Biochemist: The target is the RCK C-terminal domain of Trk system potassium uptake protein TrkA homolog 2, from Methanosarcina mazei: EALATIEGEKAEIIEYTASGQSKIVGKPLSKIKFPKGAIVTMVVHDDDVIIPRGEFIIREGDRVIIFALSSAVRSVEKLFK

The starting binder is an antibody Fv, numbered sequentially along each chain: VH: QVQLQESGPGLVKPSETLSLTCTVSGFSPSNAVVHWVRQAPGKGLEWLGVIIGTELRQYNTPFTSRLTISVDTSKNQFSLKLSSVTAADTAVYYCARLGKSGRAHWGQGTLVTVSS VL: EIVLTQSPDFQSVTPKEKVTITCRASQSVSSYLHWYQQKPDQSPKLLIKHASTLESGIPSRFSGSGSGTDFTLTINSLEAEDAATYYCQQSRVLATTFGQGTKLEIK

A model of the two together, with the target as the first chain:
């Protein structure tokens, strides 16, 4: 991982649950406006791990694992609300 | 059939490293969520950590400096290492596949005693 | 960390009576709360998943209810083989947690 190259700004790995009302659900990841400094690293459906590509569509209840710079965290939170 | 089976040394001396394996079948370890849980004699269940696929681990806070969870997908084995053990680490150790919806598959557990 | 607190810690119960065990979460877990039974020298056995769904092979005298922070396990007519320790478990987040346990004994 290239975490050491982001001096001056911390990065986090954050788990979110996708609600059916959230902006992250129902359309391909490639069509979602992600904040700079955040990426979906994996999706966990129940007890199965999926490494998503741009065409992947997140469903209600999925656990979504985000790698995010601290400056992007609040913008990422809005996608899951 | 999903199966998990723990194995380990039974007895570990204080200050040494406890090492356990969890051999699995019936699912791909590279695409699974596998937890480790322990239970000290007469006590409750204590979550230790989780490995998510092959890359991501999350550990219970008291264990972050001592605990390593890993997977060898070619051997269908998960591993747990707990360093600098004391008598407080005496417990039955379980590996378990636990889903968000409540699906649960537990190993039989393996007792590890930390004693001189 | 999501803390689960069970009540009571211990209960001595007469067969055929109704038993109620509660689990309170420190924050909402929605319906991602599960109940286990554990007998000495055995792995935990899943009884109820997702707050209220009875696991296959579990007798219908067991039921679960609740959502959010307050959950209940009910044993409608206690049988002798129900003497065990019971745990709630939340799966709302990957860092799963368990209640401290409730031990039931036969009077």
């Amino acid at each position: 991982e290239a975490l050491a190259t982001i001096e001056g700004e911390k990065a986090e790995i954050i788990e979110y649950t996708a609600s059916g009302q959230s902006k992250i659900v129902g359309k391909p990841l490639s069509k979602i406006k992600f904040p700079k400094g955040a990426i979906v690293t994996m999706v966990v459906h129940d007890d199965d791990v999926i490494i998503p590509r741009g065409e992947f569509i997140i469903r209600e209840g999925d656990r979504v694992i985000i790698f995010a710079l601290s400056s992007a965290v609040r913008s990422v939170e809005k996608l899951f609300k | 059939q999903v199966q998990l089976q723990e194995s380990g040394p039974g007895l570990v001396k204080p200050s040494e490293t406890l090492s356990l394996t969890c051999t699995v079948s019936g699912f791909s370890p590279s695409n699974a969520v596998v937890h480790w849980v322990r239970q000290a004699p007469g006590k409750g269940l204590e979550w230790l950590g989780v490995i998510i696929g092959t890359e991501l681990r999350q550990y219970n806070t008291p264990f972050t400096s001592r605990l390593t969870i890993s997977v060898d997908t070619s051997k269908n084995q998960f591993s747990l290492k707990l360093s600098s053990v004391t008598a407080a680490d005496t417990a039955v150790y379980y590996c378990a596949r636990l889903g968000k919806s409540g699906r649960a598959h537990w190993g039989q557990g393996t007792l590890v005693t930390v004693s001189s | 960390e999501i803390v689960l607190t069970q009540s009571p810690d211990f209960q001595s119960v007469t067969p055929k009576e109704k038993v109620t065990i509660t689990c309170r979460a420190s924050q909402s877990v929605s319906s991602y709360l599960h109940w286990y039974q554990q007998k000495p020298d055995q792995s935990p056995k899943l009884l109820i998943k997702h707050a209220s769904t009875l696991e296959s092979g579990i007798p219908s005298r067991f039921s679960g209810s609740g959502s959010g922070t307050d959950f209940t396990l009910t044993i409608n007519s206690l049988e002798a083989e129900d003497a065990a320790t019971y745990y709630c478990q939340q799966s709302r987040v990957l860092a799963t947690t368990f209640g401290q346990g409730t031990k039931l004994e036969i009077k």

How does it sit?

Structural biologist: Every structure and binding outcome here comes from computation, not experiment. VH N31 and V33 form backbone-to-backbone hydrogen bonds with target V49 and D47, while CDR-H3 meets the target's acidic stretch of D46, D47 and D48. CDR-H2 rests against target M42, and CDR-L3 lies across target strand residues E15, T17 and R63.

Biochemist: The first round combines VH K100G and R103N in CDR-H3. What do those residues touch?

Structural biologist: K100 hydrogen-bonds to target T17 and D46 and lies against R63, while R103 forms a salt bridge with target D47. The pair is predicted to be helpful and becomes the parent, the design that later mutations build on. G100 has no steady contact, and N103 only grazes target D46 and D47. VH V33 gains packing with target V44, and VL R92 with target T17, though CDR-H2 loses its packing against M42. Removing a positive charge beside target R63 may help, but neither mutation is isolated.

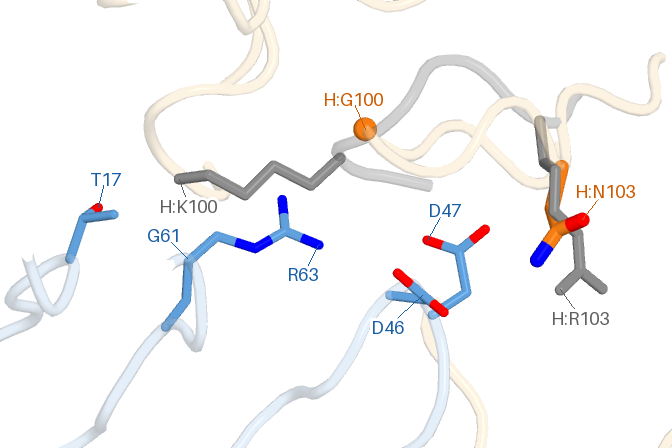
VH K100G and R103N, with old side chains gray, new ones orange, and target T17, D46, D47, G61 and R63 blue. Only one of the repeated predictions is pictured each time, with dashes for its possible hydrogen bonds; the discussion ignores those that don't recur across predictions.

Biochemist: What about VH T54G?

Structural biologist: This CDR-H2 threonine has no lasting target contact, yet its mutation is predicted to be harmful, so the parent stays. Glycine makes none either. VH I52 picks up target I65, and VL R92 loses its packing with target T17. The contacts offer no clear explanation, though glycine may loosen the loop.

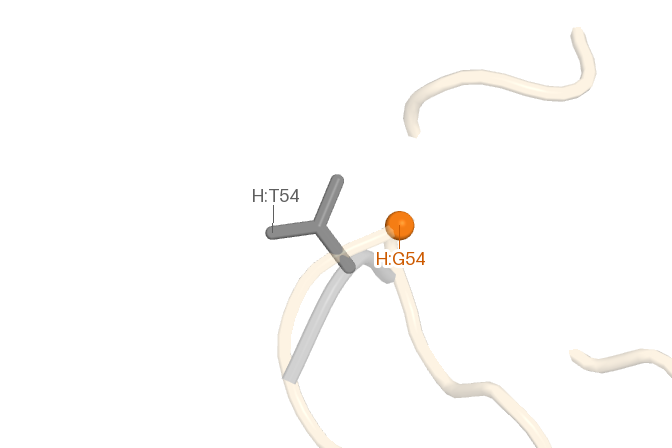
VH T54G, with no target residue near enough to draw.

Biochemist: And VL S91E with L94Q, in CDR-L3?

Structural biologist: The S91 backbone bonds to target R63. L94 bonds through its backbone to target E15 and nestles against E15, V44 and R63. These mutations are predicted to destabilize the complex greatly, and they are dropped. No reliable pose emerges, but a polar glutamine may be a poor partner for target V44.

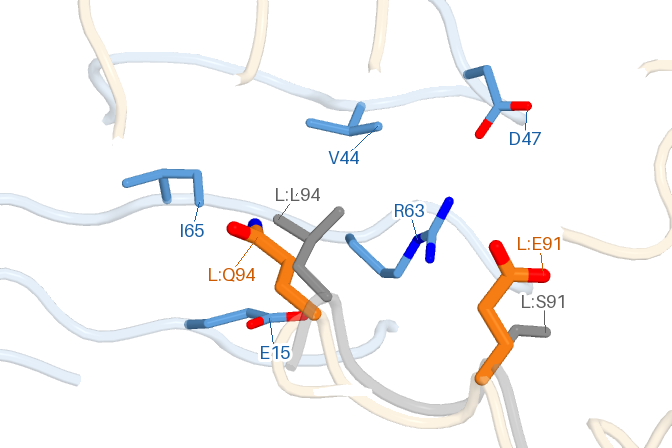
VL S91E and L94Q overlaid on the parent's pose, with target E15, V44, D47, R63 and I65.

Biochemist: How do VH R97N and VL V93R fare?

Structural biologist: R97 bonds to the backbone of target D47 and pairs with D48, while V93 leans on target E15. This round is predicted to be very harmful and is set aside. The binder's placement becomes uncertain. Asparagine cannot keep the salt bridge, and the new arginine might repel target R63.

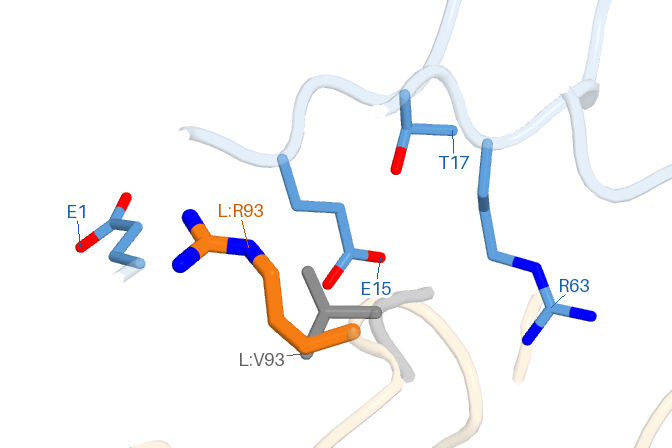
VL V93R overlaid on the parent's pose, near target E15, T17 and R63.

Biochemist: What happens with VH I52F and S101K?

Structural biologist: I52, in CDR-H2, brushes target M42, V44 and V49, and S101, in CDR-H3, brushes target D46. Together the mutations are predicted to destabilize the complex severely, so neither is kept. Without a trustworthy pose, I can only suggest that one or both larger side chains lack room.

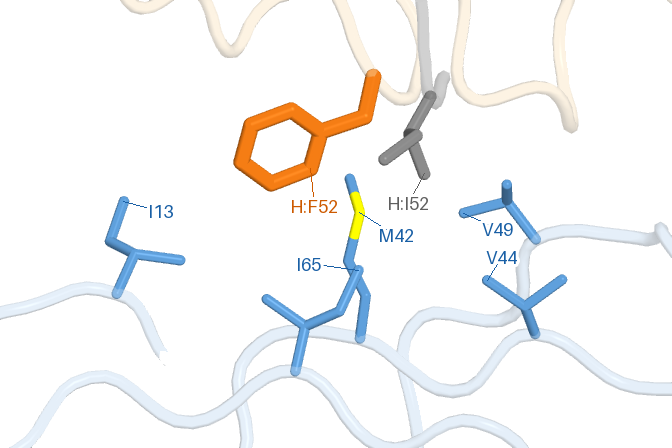
VH I52F with target I13, M42, V44, V49 and I65.

Biochemist: Suppose it is VH I52M, together with G99H?

Structural biologist: I52 has those same light contacts, and G99, in CDR-H3, just reaches target D47. The combination is predicted to be very harmful, and the parent stands. The new contacts cannot be assigned, though histidine might crowd the target's acidic loop.

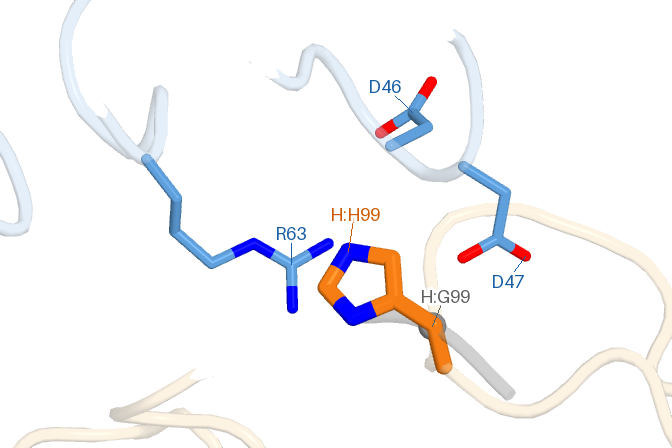
VH G99H overlaid on the parent's pose, with target D46, D47 and R63.

Biochemist: What of VL R92K with L94Q?

Structural biologist: R92 lies against target T17 and bonds to it through the backbone, while L94 sits among target E15, V44 and R63. The pair is predicted to destabilize the complex strongly and is discarded, with no dependable pose. Both rounds containing L94Q fare badly, which casts suspicion on it without isolating it.

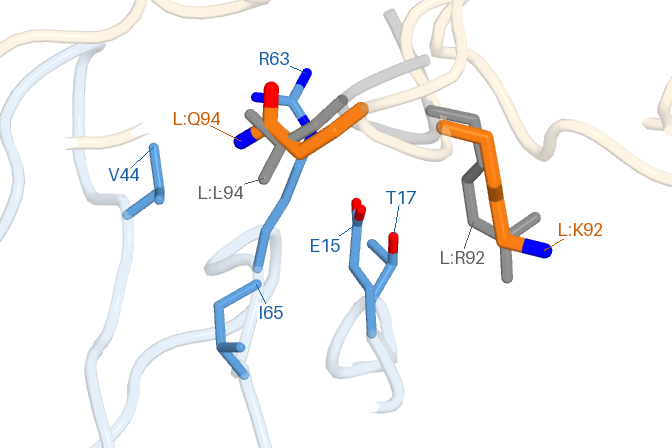
VL R92K and L94Q with target E15, T17, V44, R63 and I65.

Biochemist: And VH G99A alone?

Structural biologist: The glycine only skims target D47. Even so, alanine is predicted to be very harmful, so glycine stays. One added methyl group leaves the binding arrangement unresolved, suggesting either very little space or a backbone shape that favors glycine. Either would also fit the G99H round.

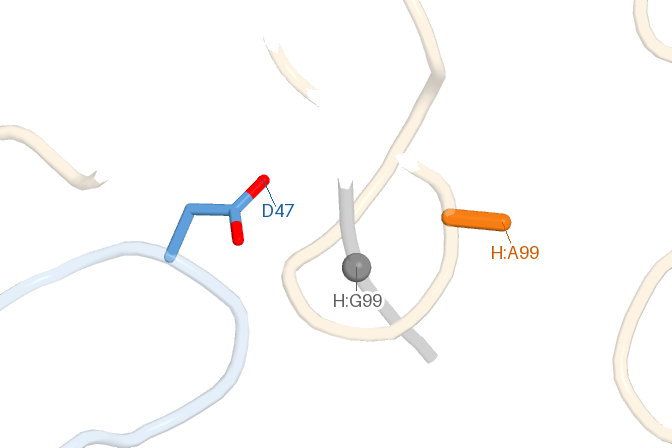
VH G99A overlaid on the parent's pose, beside target D47.

Biochemist: What do VH Q58R and VL V93T do?

Structural biologist: Both sites are near target E15, which Q58 grazes from CDR-H2 and V93 presses against. The mutations are predicted to stabilize the complex, and both enter the parent. R58 has no steady contact in this model, T93 lightly touches target E15 and R63, and VL Y32 gains a hydrogen bond to the backbone of target G61. More positive, polar surroundings may suit E15, but the credit cannot be divided.

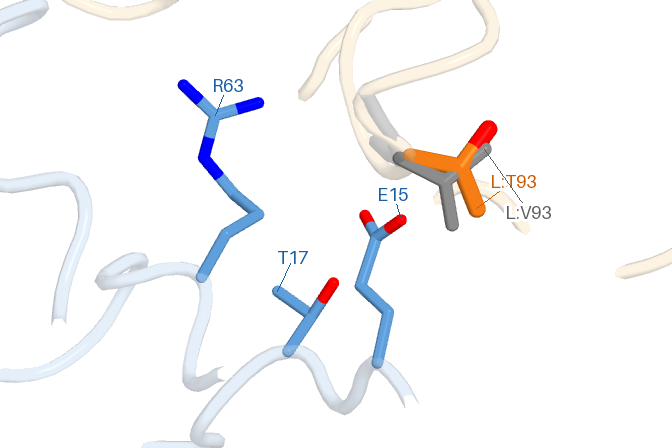
VL V93T with target E15, T17 and R63.

Biochemist: How about VL S91Y?

Structural biologist: The serine bonds to target R63 through its backbone. Tyrosine is predicted to be helpful and is carried forward. It keeps that bond, and VH S101 gains a backbone hydrogen bond to target D46. The ring shows no target contact of its own, so it may act indirectly by steadying neighboring loops.

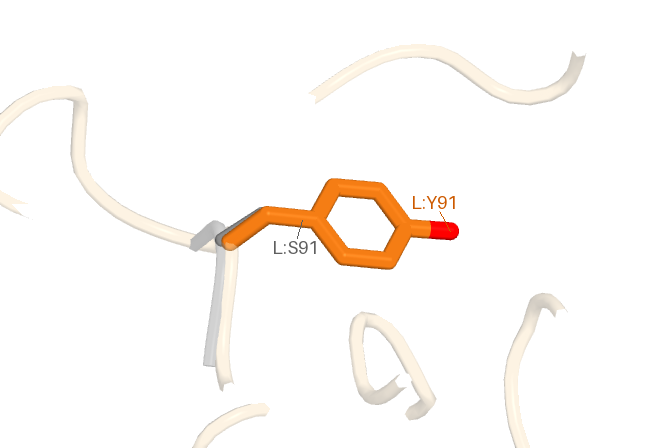
VL S91Y, with no target residue close enough to show.

Biochemist: Then VH P29V with VL Y91A?

Structural biologist: P29, in CDR-H1, has no persistent target contact, and Y91 has its backbone bond to target R63. This round is predicted to be harmful, leaving the parent unchanged. V29 makes no steady contact and A91 keeps the bond, so contacts do not explain it. Losing proline's rigidity or tyrosine's bulk could matter.

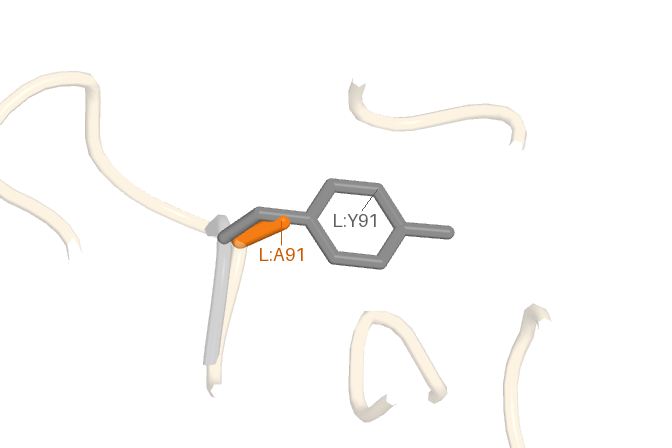
VL Y91A, with no target residue within drawing range.

Biochemist: What follows from VH R58F and G100V?

Structural biologist: In the current parent, R58 forms a salt bridge with target E15, and the G100 backbone bonds to target D47. Replacing both is predicted to destabilize the complex greatly, so they stay. The variant has no convincing pose. Phenylalanine cannot supply the charge, and branched valine may distort CDR-H3.

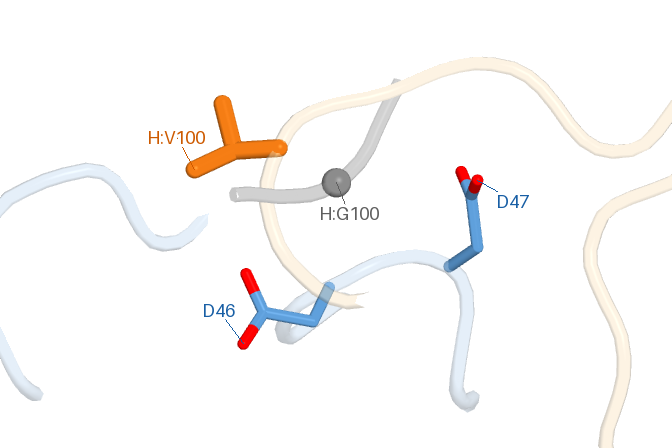
VH G100V overlaid on the parent's pose, with target D46 and D47.

Biochemist: And VH V33Q with VL L94R?

Structural biologist: V33, in CDR-H1, rests on target D47 and pairs with its backbone, while L94 contacts target E15, V44 and R63. The mutations are predicted to be very harmful and are not adopted. The fit is too uncertain to read, but both trade hydrophobic packing for longer polar side chains, and arginine may repel target R63.

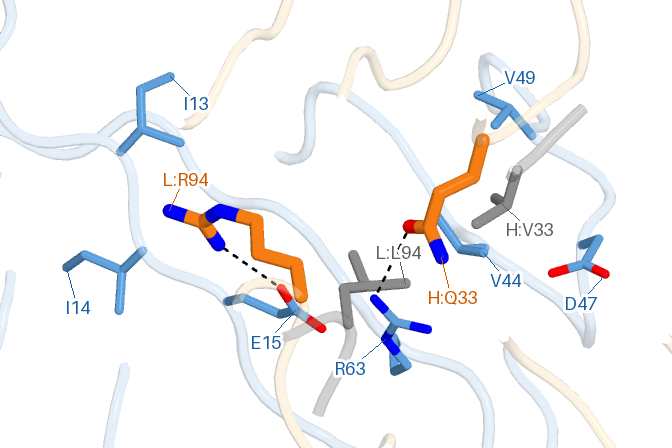
VH V33Q and VL L94R with target residues including E15, V44, D47 and R63.

Biochemist: What about VH A32S and R58L?

Structural biologist: A32, in CDR-H1, makes glancing contact with target D47 and V49, and R58 pairs with target E15. This pair is predicted to destabilize the complex sharply, and the parent is retained. S32 keeps the glancing contacts, L58 has no steady partner, and VH R97 loses its bond to the backbone of target D47. The missing salt bridge is a plausible cause, consistent with the R58F round, though serine may contribute.

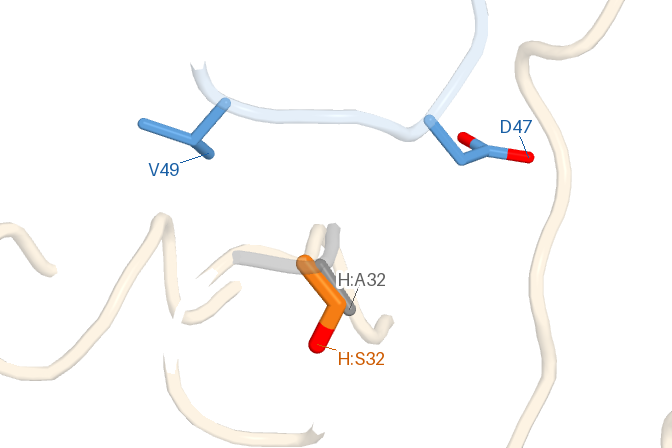
VH A32S with target D47 and V49.

Biochemist: And VH V33H with L98K?

Structural biologist: V33 holds target D47 through backbone pairing and packing, while L98, in CDR-H3, scarcely reaches it. The round is predicted to be very harmful, and neither mutation is kept. No settled pose is available. Histidine might disturb the backbone pairing, or lysine might unsettle CDR-H3 despite the acids nearby.

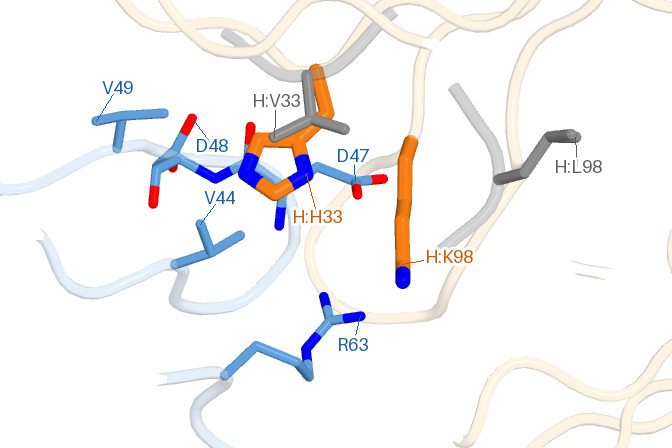
VH V33H and L98K overlaid on the parent's pose, with target V44, D47, D48, V49 and R63.

Biochemist: Which design comes out best overall?

Structural biologist: The one carrying VH Q58R, K100G and R103N with VL S91Y and V93T. It is predicted to form a far more stable complex than the start: VH: QVQLQESGPGLVKPSETLSLTCTVSGFSPSNAVVHWVRQAPGKGLEWLGVIIGTELRRYNTPFTSRLTISVDTSKNQFSLKLSSVTAADTAVYYCARLGGSGNAHWGQGTLVTVSS VL: EIVLTQSPDFQSVTPKEKVTITCRASQSVSSYLHWYQQKPDQSPKLLIKHASTLESGIPSRFSGSGSGTDFTLTINSLEAEDAATYYCQQYRTLATTFGQGTKLEIK

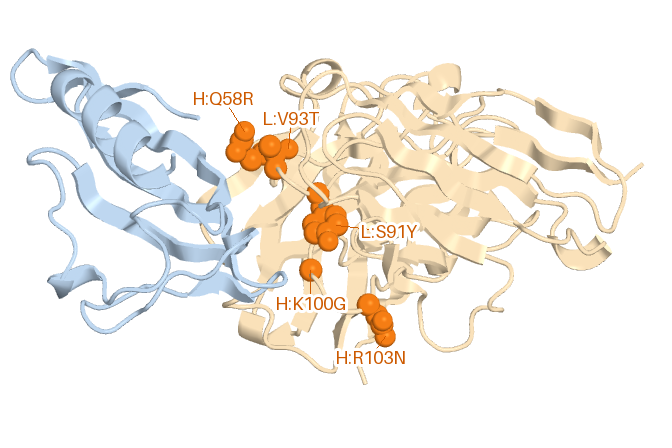
The whole final complex, with the target pale blue, the binder pale orange and side chains that differ from the start as orange spheres.

Biochemist: So what does this target want from a binder?

Structural biologist: The predictions favor a close fit built largely on backbone hydrogen bonds. VH N31 and V33 pair with target V49 and D47, and VH G99, G100 and S101 meet target D46 and D47. VL Y91, R92 and L94 bond to target R63, T17 and E15, while VL Y32 reaches target G61.

For side chains, they favor arginines at VH 58 and 97 facing target E15 and D48, hydrophobic residues at VH 33 and VL 94, tyrosine at VL 91, and small residues at VH 99 to 101. Single mutations support only VH G99, VH T54 over glycine, and VL Y91 over serine, so the other preferences are tentative. The predictions argue against bulk at the tip of CDR-H3, positive charge beside target R63, and adding lysine simply because the target's loop is acidic.